Substitutions in a nanobody designed against a ribonuclease P protein

The target was the ribonuclease P protein component from Chloroflexota.

Target sequence: MYMQKEMRLTSSSDFANVRVLGNSWSDNFFVLAACRRVHFLINEDYQSRFGFVVSKKIGNAVVRNKCKRRMRESAKLLNVITGYDIVFIARRNASVASFQEVCGSMSRLVDKADLSLVA

Starting nanobody (VHH), numbered sequentially along the chain: QWQLVESGGGLVQAGGSLRLSCTASGFTFINYIMGWYRQTAGNEREWVAAIVSNGRAAYADSVKGRFTISRDNAKNTVYLQMNSLKPEDTAVYYCAAYEGRGRPGRKPKIYWGQGTPVTVSS

Computed backbone of the complex, before any changes:
């Protein structure tokens, strides 16, 4: 699945709103913070959006960019409900995680948060 | 039947204050994010502020430092304290409740009150 720009959370104020208004869940690799979208026009844009945070404490720019790319690729595999802003925050163990561990963690956190589309 | 009833609007001079109230019924208030929107003639509704059940709040940049949203979960009521009012704050103010969980493939819903007019004269 291709992640279009409308599905990316990019504004610093939108990230801040998720921290202030949202709820969070965590495991060994990530924190998931999520919030119902509150800053949108009526009858427009209800797609869920993803944000990815990798702090400088995780590593140098190369390590952080690789981690963030794996998180983006993993997020393309998720099947989430609409109407949310969803932020994944890398914890230290994420920098040494395999792609399979990244995918497993992000999927598990989405399930914990009740954000998955269940068949 | 759910209901949102706003009150507290009126005419006030620039620099003055108003406190808006919105009382909810017909749903489990603590499960909802509550918010305020405003609308001027000919424009789309604009988000003003939102507050979650535990009191964490967020504001539009245009009102930060002047407006305070609060809620009383025991009274099913959300408030908007509006200080240092400007003529640009003139609008109809709407209380909103955000459905706690959307359904697959459906737009998330916002439930609206009928609005309370606020006029700020220069």
């Amino acid at each position: 699945m291709y992640m279009q720009k409308e599905m990316r959370l990019t504004s610093s104020s939108d990230f801040a709103n998720v921290r202030v208004l949202g709820n969070s869940w965590s495991d060994n690799f990530f924190v998931l913070a999520a919030c119902r979208r509150v800053h949108f026009l009526i009858n427009e844009d209800y797609q869920s959006r993803f944000g990815f945070v990798v702090s400088k404490k995780i590593g140098n720019a190369v390590v952080r960019n690789k981690c963030k790319r794996r998180m983006r690729e993993s997020a393309k595999l998720l099947n989430v409900i609409t109407g949310y802003d969803i932020v994944f925050i890398a914890r230290r163990n994420a920098s040494v995680a395999s792609f399979q561990e990244v995918c497993g963690s992000m999927s598990r956190l989405v399930d914990k948060a009740d954000l998955s589309l269940v068949a | 039947q759910w209901q949102l009833v706003e009150s507290g609007g009126g005419l006030v001079q620039a620099g003055g204050s108003l406190r808006l109230s919105c009382t909810a019924s017909g749903f489990t208030f603590i499960n909802y994010i509550m918010g305020w929107y405003r609308q001027t003639a000919g424009n789309e509704r604009e988000w003003v502020a939102a507050i979650v059940s535990n009191g964490r709040a967020a504001y539009a940049d245009s009102v930060k430092g002047r407006f305070t949203i609060s809620r009383d979960n025991a009274k099913n009521t959300v408030y908007l304290q509006m200080n240092s009012l400007k003529p640009e704050d003139t609008a109809v103010y709407y209380c909103a409740a955000y459905e706690g969980r959307g359904r697959p493939g459906r737009k998330p819903k916002i439930y609206w009150g009928q609005g309370t007019p606020v006029t700020v004269s220069s």

All structures and binding effects were predicted by computation, and none was measured.

The first variant combined R56Y in the binder's CDR2 with R106S in CDR3, and was predicted to bind more weakly than the starting design, which remained the reference. Arg56 had rested against target Val20 and formed hydrogen bonds to the backbone of Val20 and Gly22, whereas Arg106 had no consistent partner. The variant could not be placed reliably on the target. Losing those hydrogen bonds may have contributed, but the two substitutions were not separated.

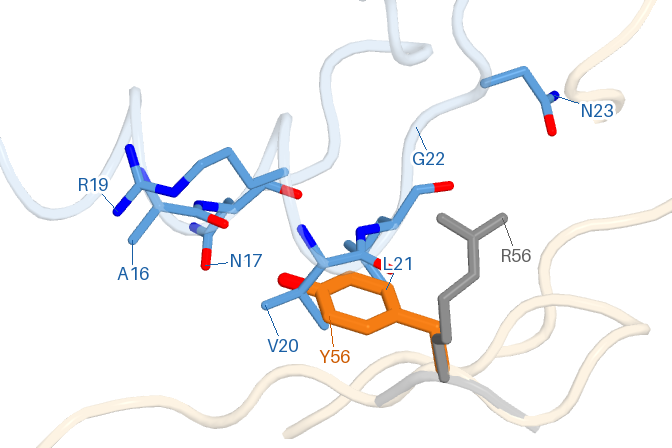
R56Y is overlaid on the earlier pose, with the old side chain gray, the new one orange, and target residues, including Val20, Leu21 and Gly22, blue. Dashes in these pictures mark polar contacts in a single prediction; the text follows the consensus of the predictions, so the two can differ.

With I30S in CDR1, the binder was expected to hold the target about as well as before. Neither isoleucine nor serine made a lasting contact, which suggested that this position lay outside the interface. The substitution was not retained.

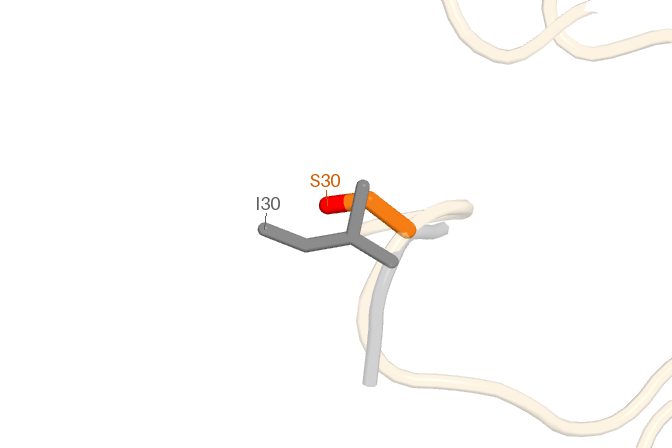
I30S is shown with no target residue near enough to draw.

The R106Y variant was predicted to bind better and became the reference. Where the arginine had no regular contact, Tyr106 only grazed target Ile81. An aromatic ring is a reasonable neighbor for isoleucine, but so light a touch did not clearly explain the gain.

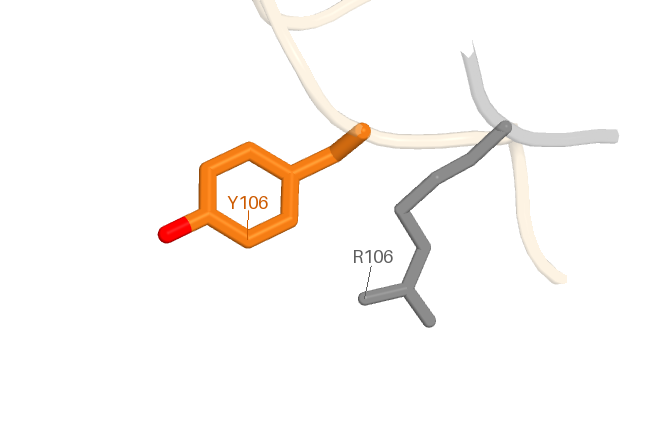
R106Y is shown with the old binder overlaid on the new pose and no target residue within drawing range.

Relative to this reference, R56Y together with G100W made the computed interaction far weaker. Gly100 in CDR3 had just reached target Tyr84, and Arg56 had bonded to the target backbone. No dependable binding geometry emerged, and the pair was discarded. Tryptophan may have needed more room than glycine left, although its effect could not be distinguished from that of Tyr56.

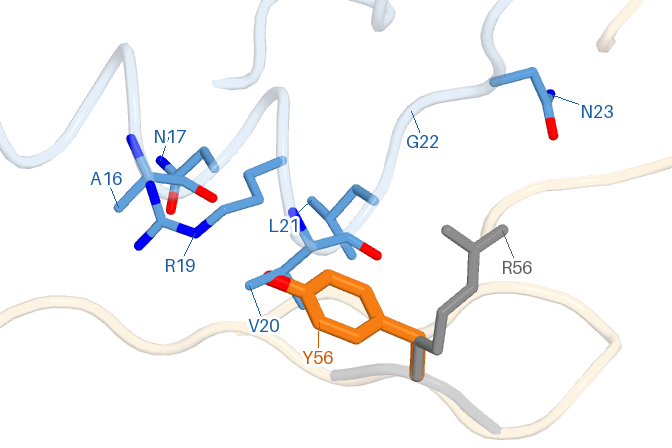
R56Y is superimposed on the earlier pose beside target Val20, Leu21 and Gly22.

With V52Y in CDR2 and P104W in CDR3, predicted binding was much poorer, and the reference stood. Val52 had packed against target Leu21, and Pro104 against target Ala119. Both compact side chains gave way to large aromatic ones, so crowding was plausible, but the modelled complex was too uncertain to show it.

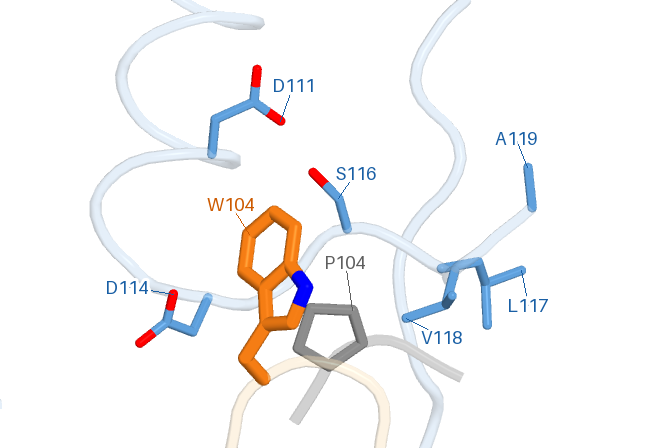
P104W is shown with target Asp111, Asp114, Val118 and Ala119.

The V52I variant was dropped because it was predicted to bind worse. Isoleucine kept the hydrophobic, branched character of the valine that met target Leu21 and added only one carbon, yet the binder no longer had a well-defined placement. This suggested a close fit with little spare room.

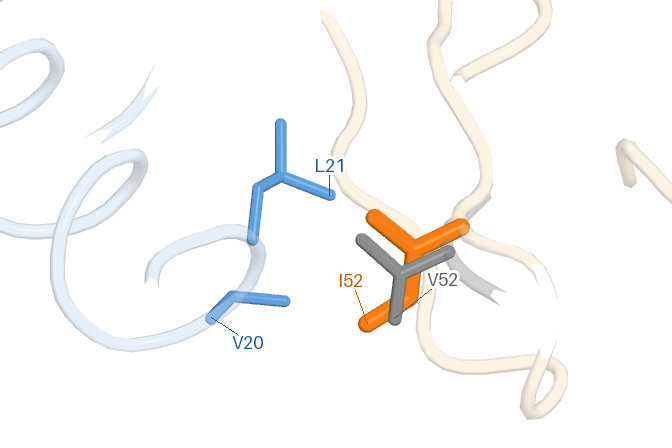
V52I is shown beside target Val20 and Leu21.

Pairing R56Y with E99D in CDR3 greatly weakened the predicted interaction, and neither was kept. Glu99 had only brushed target Arg36 and Tyr84, and the variant's contacts could not be assigned with confidence. Tyr56 had now appeared in three unfavorable variants, which cast suspicion on a bulky ring near target Val20, though it had always had a companion substitution.

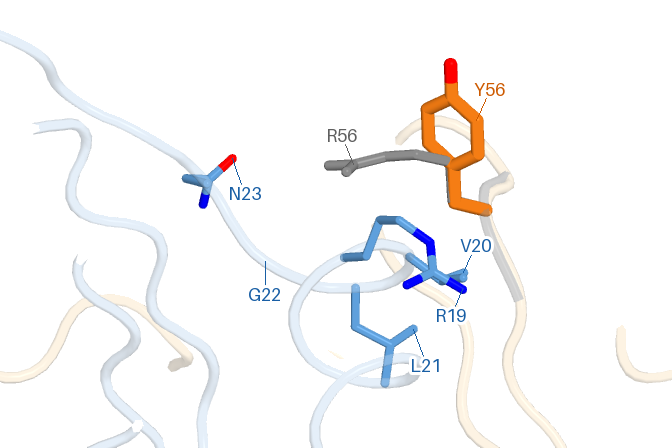
R56Y is laid over the earlier pose near target Arg19, Val20, Leu21 and Gly22.

With R101K and G102Y in CDR3, the binder was expected to bind far worse, and the reference was unchanged. Arg101 had formed a salt bridge with target Asp114, and the backbone of Gly102 a hydrogen bond with target Tyr84. The variant gave no trustworthy pose. Lysine preserves charge but has less reach, while tyrosine allows fewer backbone conformations than glycine, so either might have disturbed the loop.

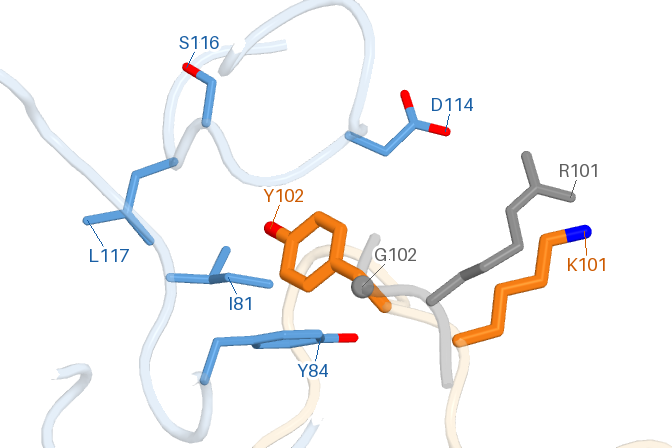
R101K and G102Y are shown with target Ile81, Tyr84 and Asp114.

The variant carrying R56N and P104R was predicted to bind better and was adopted as the reference. Asn56 still lay against target Val20 but lacked the arginine's hydrogen bonds. Whereas Pro104 had contacted only Ala119 of the target, Arg104 formed a salt bridge with Asp111, donated a hydrogen bond to the Val118 backbone, and packed along Val118 and Ala119. A long, positively charged side chain appeared to suit this mixed acidic and nonpolar surface, although the gain could be assigned only to the pair.

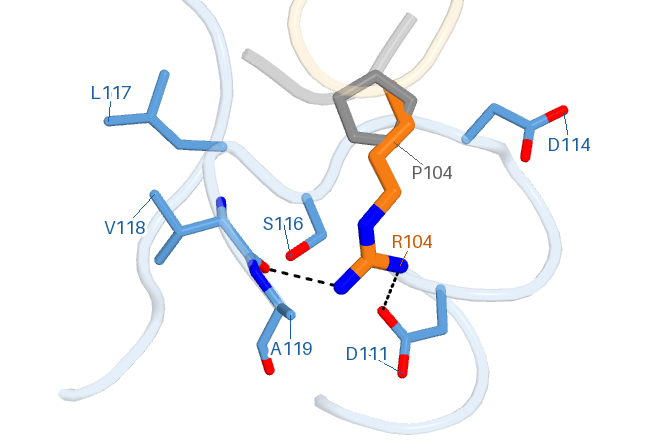
P104R is shown among target Asp111, Asp114, Val118 and Ala119.

Against the new reference, R101N weakened the modelled interaction and was rejected. Arg101 had lain against target Trp25, bonded to the backbone of Lys112 and paired with Asp114. Asn101 instead made a hydrogen bond to target Asn23 and, through its backbone, to Tyr84, while binder Arg104 lost its hydrogen bond to target Val118. The short, neutral amide apparently could not replace the reach and charge of arginine.

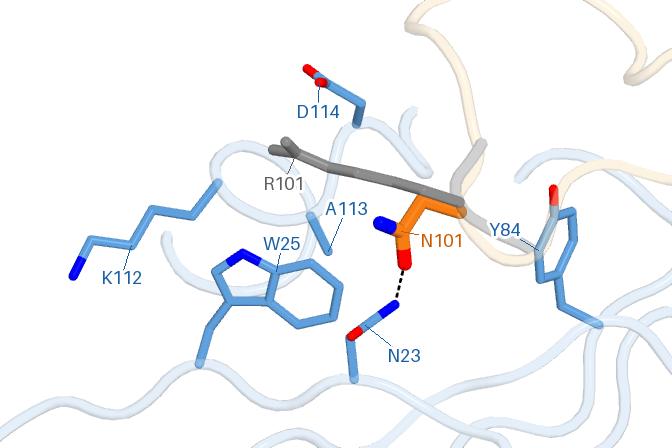
R101N is shown with target Asn23, Trp25, Tyr84, Lys112 and Asp114.

With V52L in place, the binder was predicted to bind less well, so valine stayed. Leu52 still met target Leu21, but binder Asn56 lost its packing against Val20, and Arg104 its salt bridge with target Asp111. Accommodating the longer side chain may have cost contacts elsewhere.

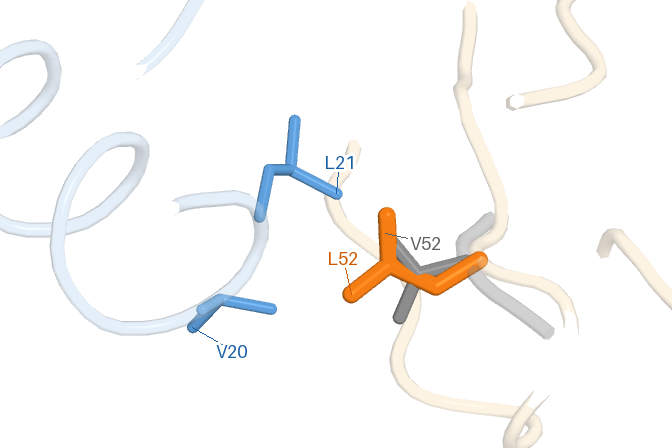
V52L is shown next to target Val20 and Leu21.

The P108Y variant had poorer predicted binding and was set aside. Pro108 in CDR3 had touched both Arg36 and Tyr84 of the target, whereas Tyr108 retained only Arg36. Proline's compact ring and restricted backbone probably fitted this site better than the larger aromatic group.

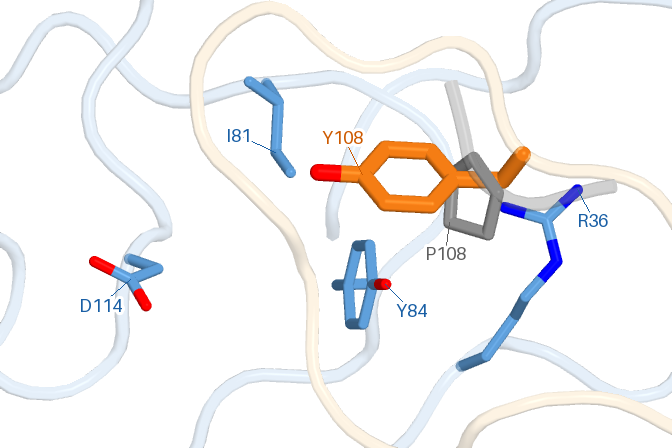
P108Y is shown with target Arg36, Ile81, Tyr84 and Asp114.

Together, R104M and I110F made the computed interaction much weaker than that of the reference and were not carried forward. Methionine could not supply the salt bridge from Arg104 to target Asp111, and phenylalanine put a rigid ring where Ile110, also in CDR3, had met target Leu41. The variant's position on the target was unresolved, and either change could have been responsible.

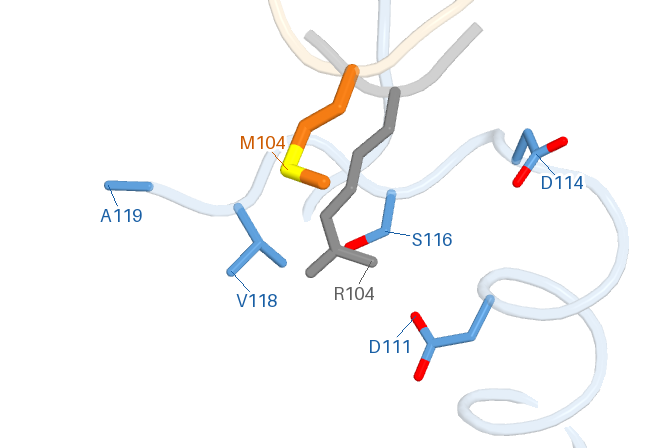
R104M is shown near target Asp111, Asp114, Val118 and Ala119.

With N56G, the binder was expected to bind better, and this variant became the reference. Asn56 had packed against target Val20, but Gly56 only skimmed Val20 and Leu21. In CDR3, Lys107 gained packing with target Arg36 and a hydrogen bond to Thr82, Pro108 exchanged its packing against Arg36 for a backbone hydrogen bond, and Arg104 lost its salt bridge to target Asp111. Removing a side chain may thus have let the whole binder settle more favorably.

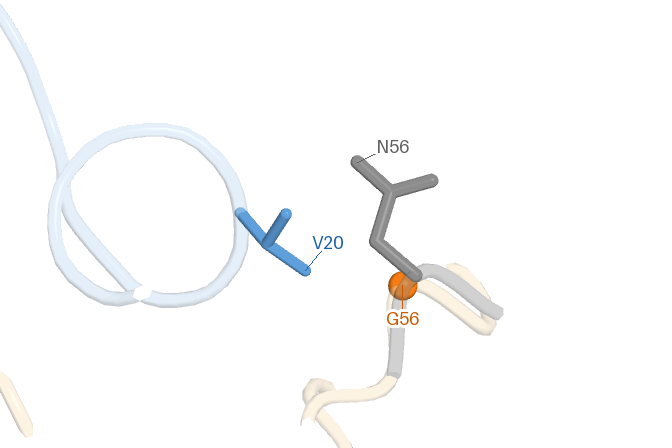
N56G is shown beside target Val20.

The variant combining R104P and K109E was predicted to bind far worse and was dropped. Arg104 had been only lightly in touch with target Asp114, Ser116, Val118 and Ala119, and the restored proline packed against Asp114. Glu109 scarcely reached target Arg36, where Lys109 had made no stable contact. The contacts recently gained by binder Lys107 and Pro108 disappeared, and Pro108 returned to packing against Arg36. A change in loop shape or the loss of positive charge could have accounted for the result.

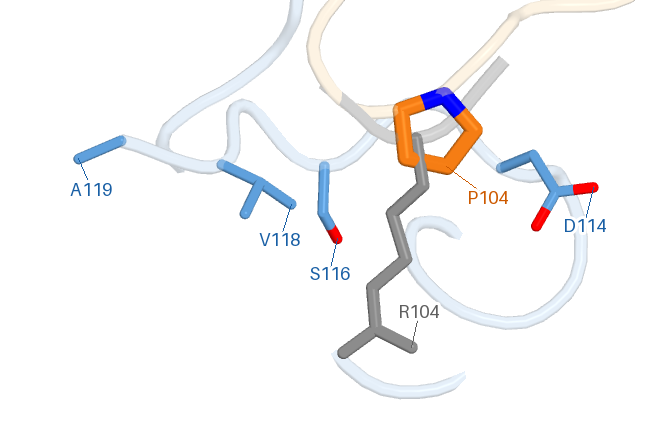
R104P is shown with target Asp114, Ser116, Val118 and Ala119.

Relative to the reference, G102P with I110L strengthened the predicted interaction, and both were carried forward. Gly102 had offered a backbone hydrogen bond to target Tyr84, whereas Pro102 nestled against Tyr84, Asp114 and Leu115. Position 110 switched from target Arg36 to Leu41, a natural partner for leucine. Binder Arg104 gained salt bridges to target Asp111 and Asp114, while Arg101 lost its bonds to Lys112 and Asp114, and Lys107 its packing against Arg36. The new packing and charge pairing presumably outweighed these losses, but neither substitution was tested alone.

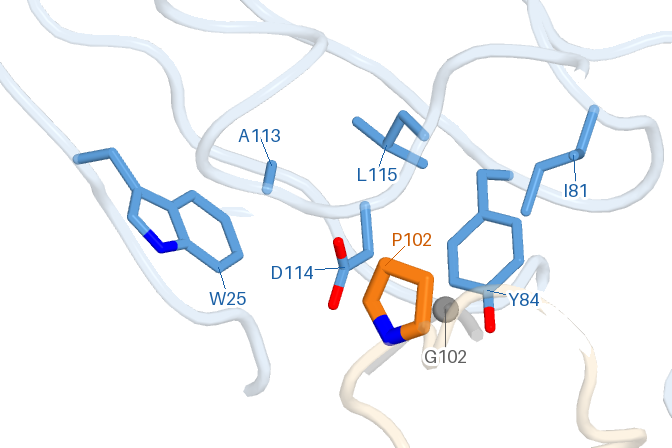
G102P is shown with target Trp25, Tyr84, Asp114 and Leu115.

With V52L introduced into this new reference, expected binding was far poorer, and valine was again retained. Leucine preserved the contact with target Leu21, but binder Leu110 came away from target Leu41. As before, extra length at position 52 seemed to unsettle another part of the interface.

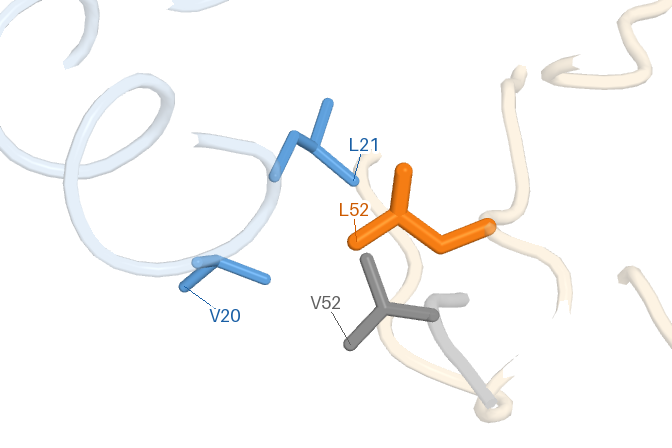
V52L is shown alongside target Val20 and Leu21.

The variant with V52Y and G56I was predicted to bind much worse and was discarded. Tyr52 reached target Cys35 as well as Leu21, and Ile56 packed against Leu21, which glycine had hardly touched. The binder shifted, bringing its Ile33 against target Arg36 and Val38 and giving its Tyr98 a hydrogen bond to the Val38 backbone. However, binder Ala50 and Ala58 lost Leu21, and Tyr37 lost target Leu41. The added bulk appeared to create contacts at the expense of a better overall fit.

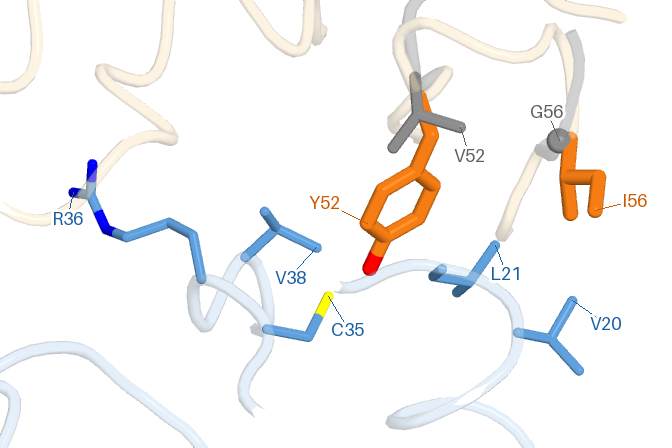
V52Y and G56I are shown with target Val20, Leu21, Cys35, Arg36 and Val38, with the old binder overlaid on the new pose.

The best design overall carried R56G, G102P, P104R, R106Y and I110L. It was predicted to bind far better than the starting nanobody, and its interface was modelled with confidence.

Final sequence: QWQLVESGGGLVQAGGSLRLSCTASGFTFINYIMGWYRQTAGNEREWVAAIVSNGGAAYADSVKGRFTISRDNAKNTVYLQMNSLKPEDTAVYYCAAYEGRPRRGYKPKLYWGQGTPVTVSS

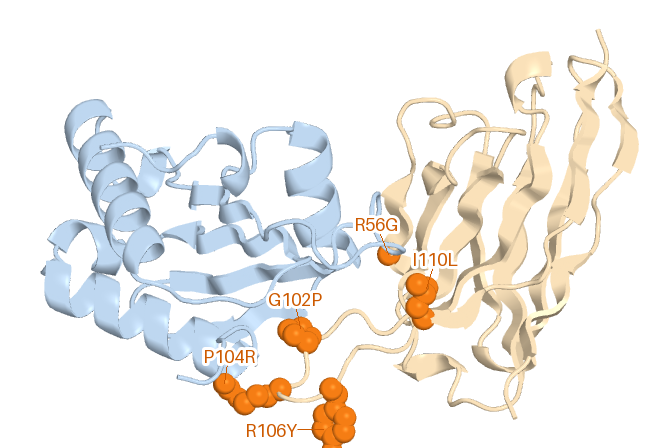
The final complex is shown with the target pale blue, the binder pale orange, and side chains that differ from the start as orange spheres.

For this target, the predictions favored small CDR2 side chains around target Leu21, namely Ala50, Val52 and Ala58, with glycine at position 56. Larger groups covered the target loop from Val38 to Ile42. Binder Trp47 met Val38 and His39, binder Tyr37, Tyr98 and Leu110 gathered around Leu41, and binder Arg45 and Trp112 lay against Ile42. Tyr37 also bonded to the Val38 backbone.

In CDR3, they favored a long side chain at Arg101 against target Trp25, compact prolines at 102 and 108 against target Tyr84 and Arg36 respectively, and a positive charge at Arg104 beside target Asp111 and Asp114. The backbones of binder Glu99 and Lys109 also held Arg36, and tyrosine was preferred at 106 for reasons the contacts left unclear. The predictions argued most directly against enlarging Val52, shortening Arg101 to asparagine or replacing Pro108 with tyrosine. Bulky residues at 56, aromatic rings at 100, 102 or 110, and loss of Arg104 were also disfavored, though only on the evidence of paired substitutions.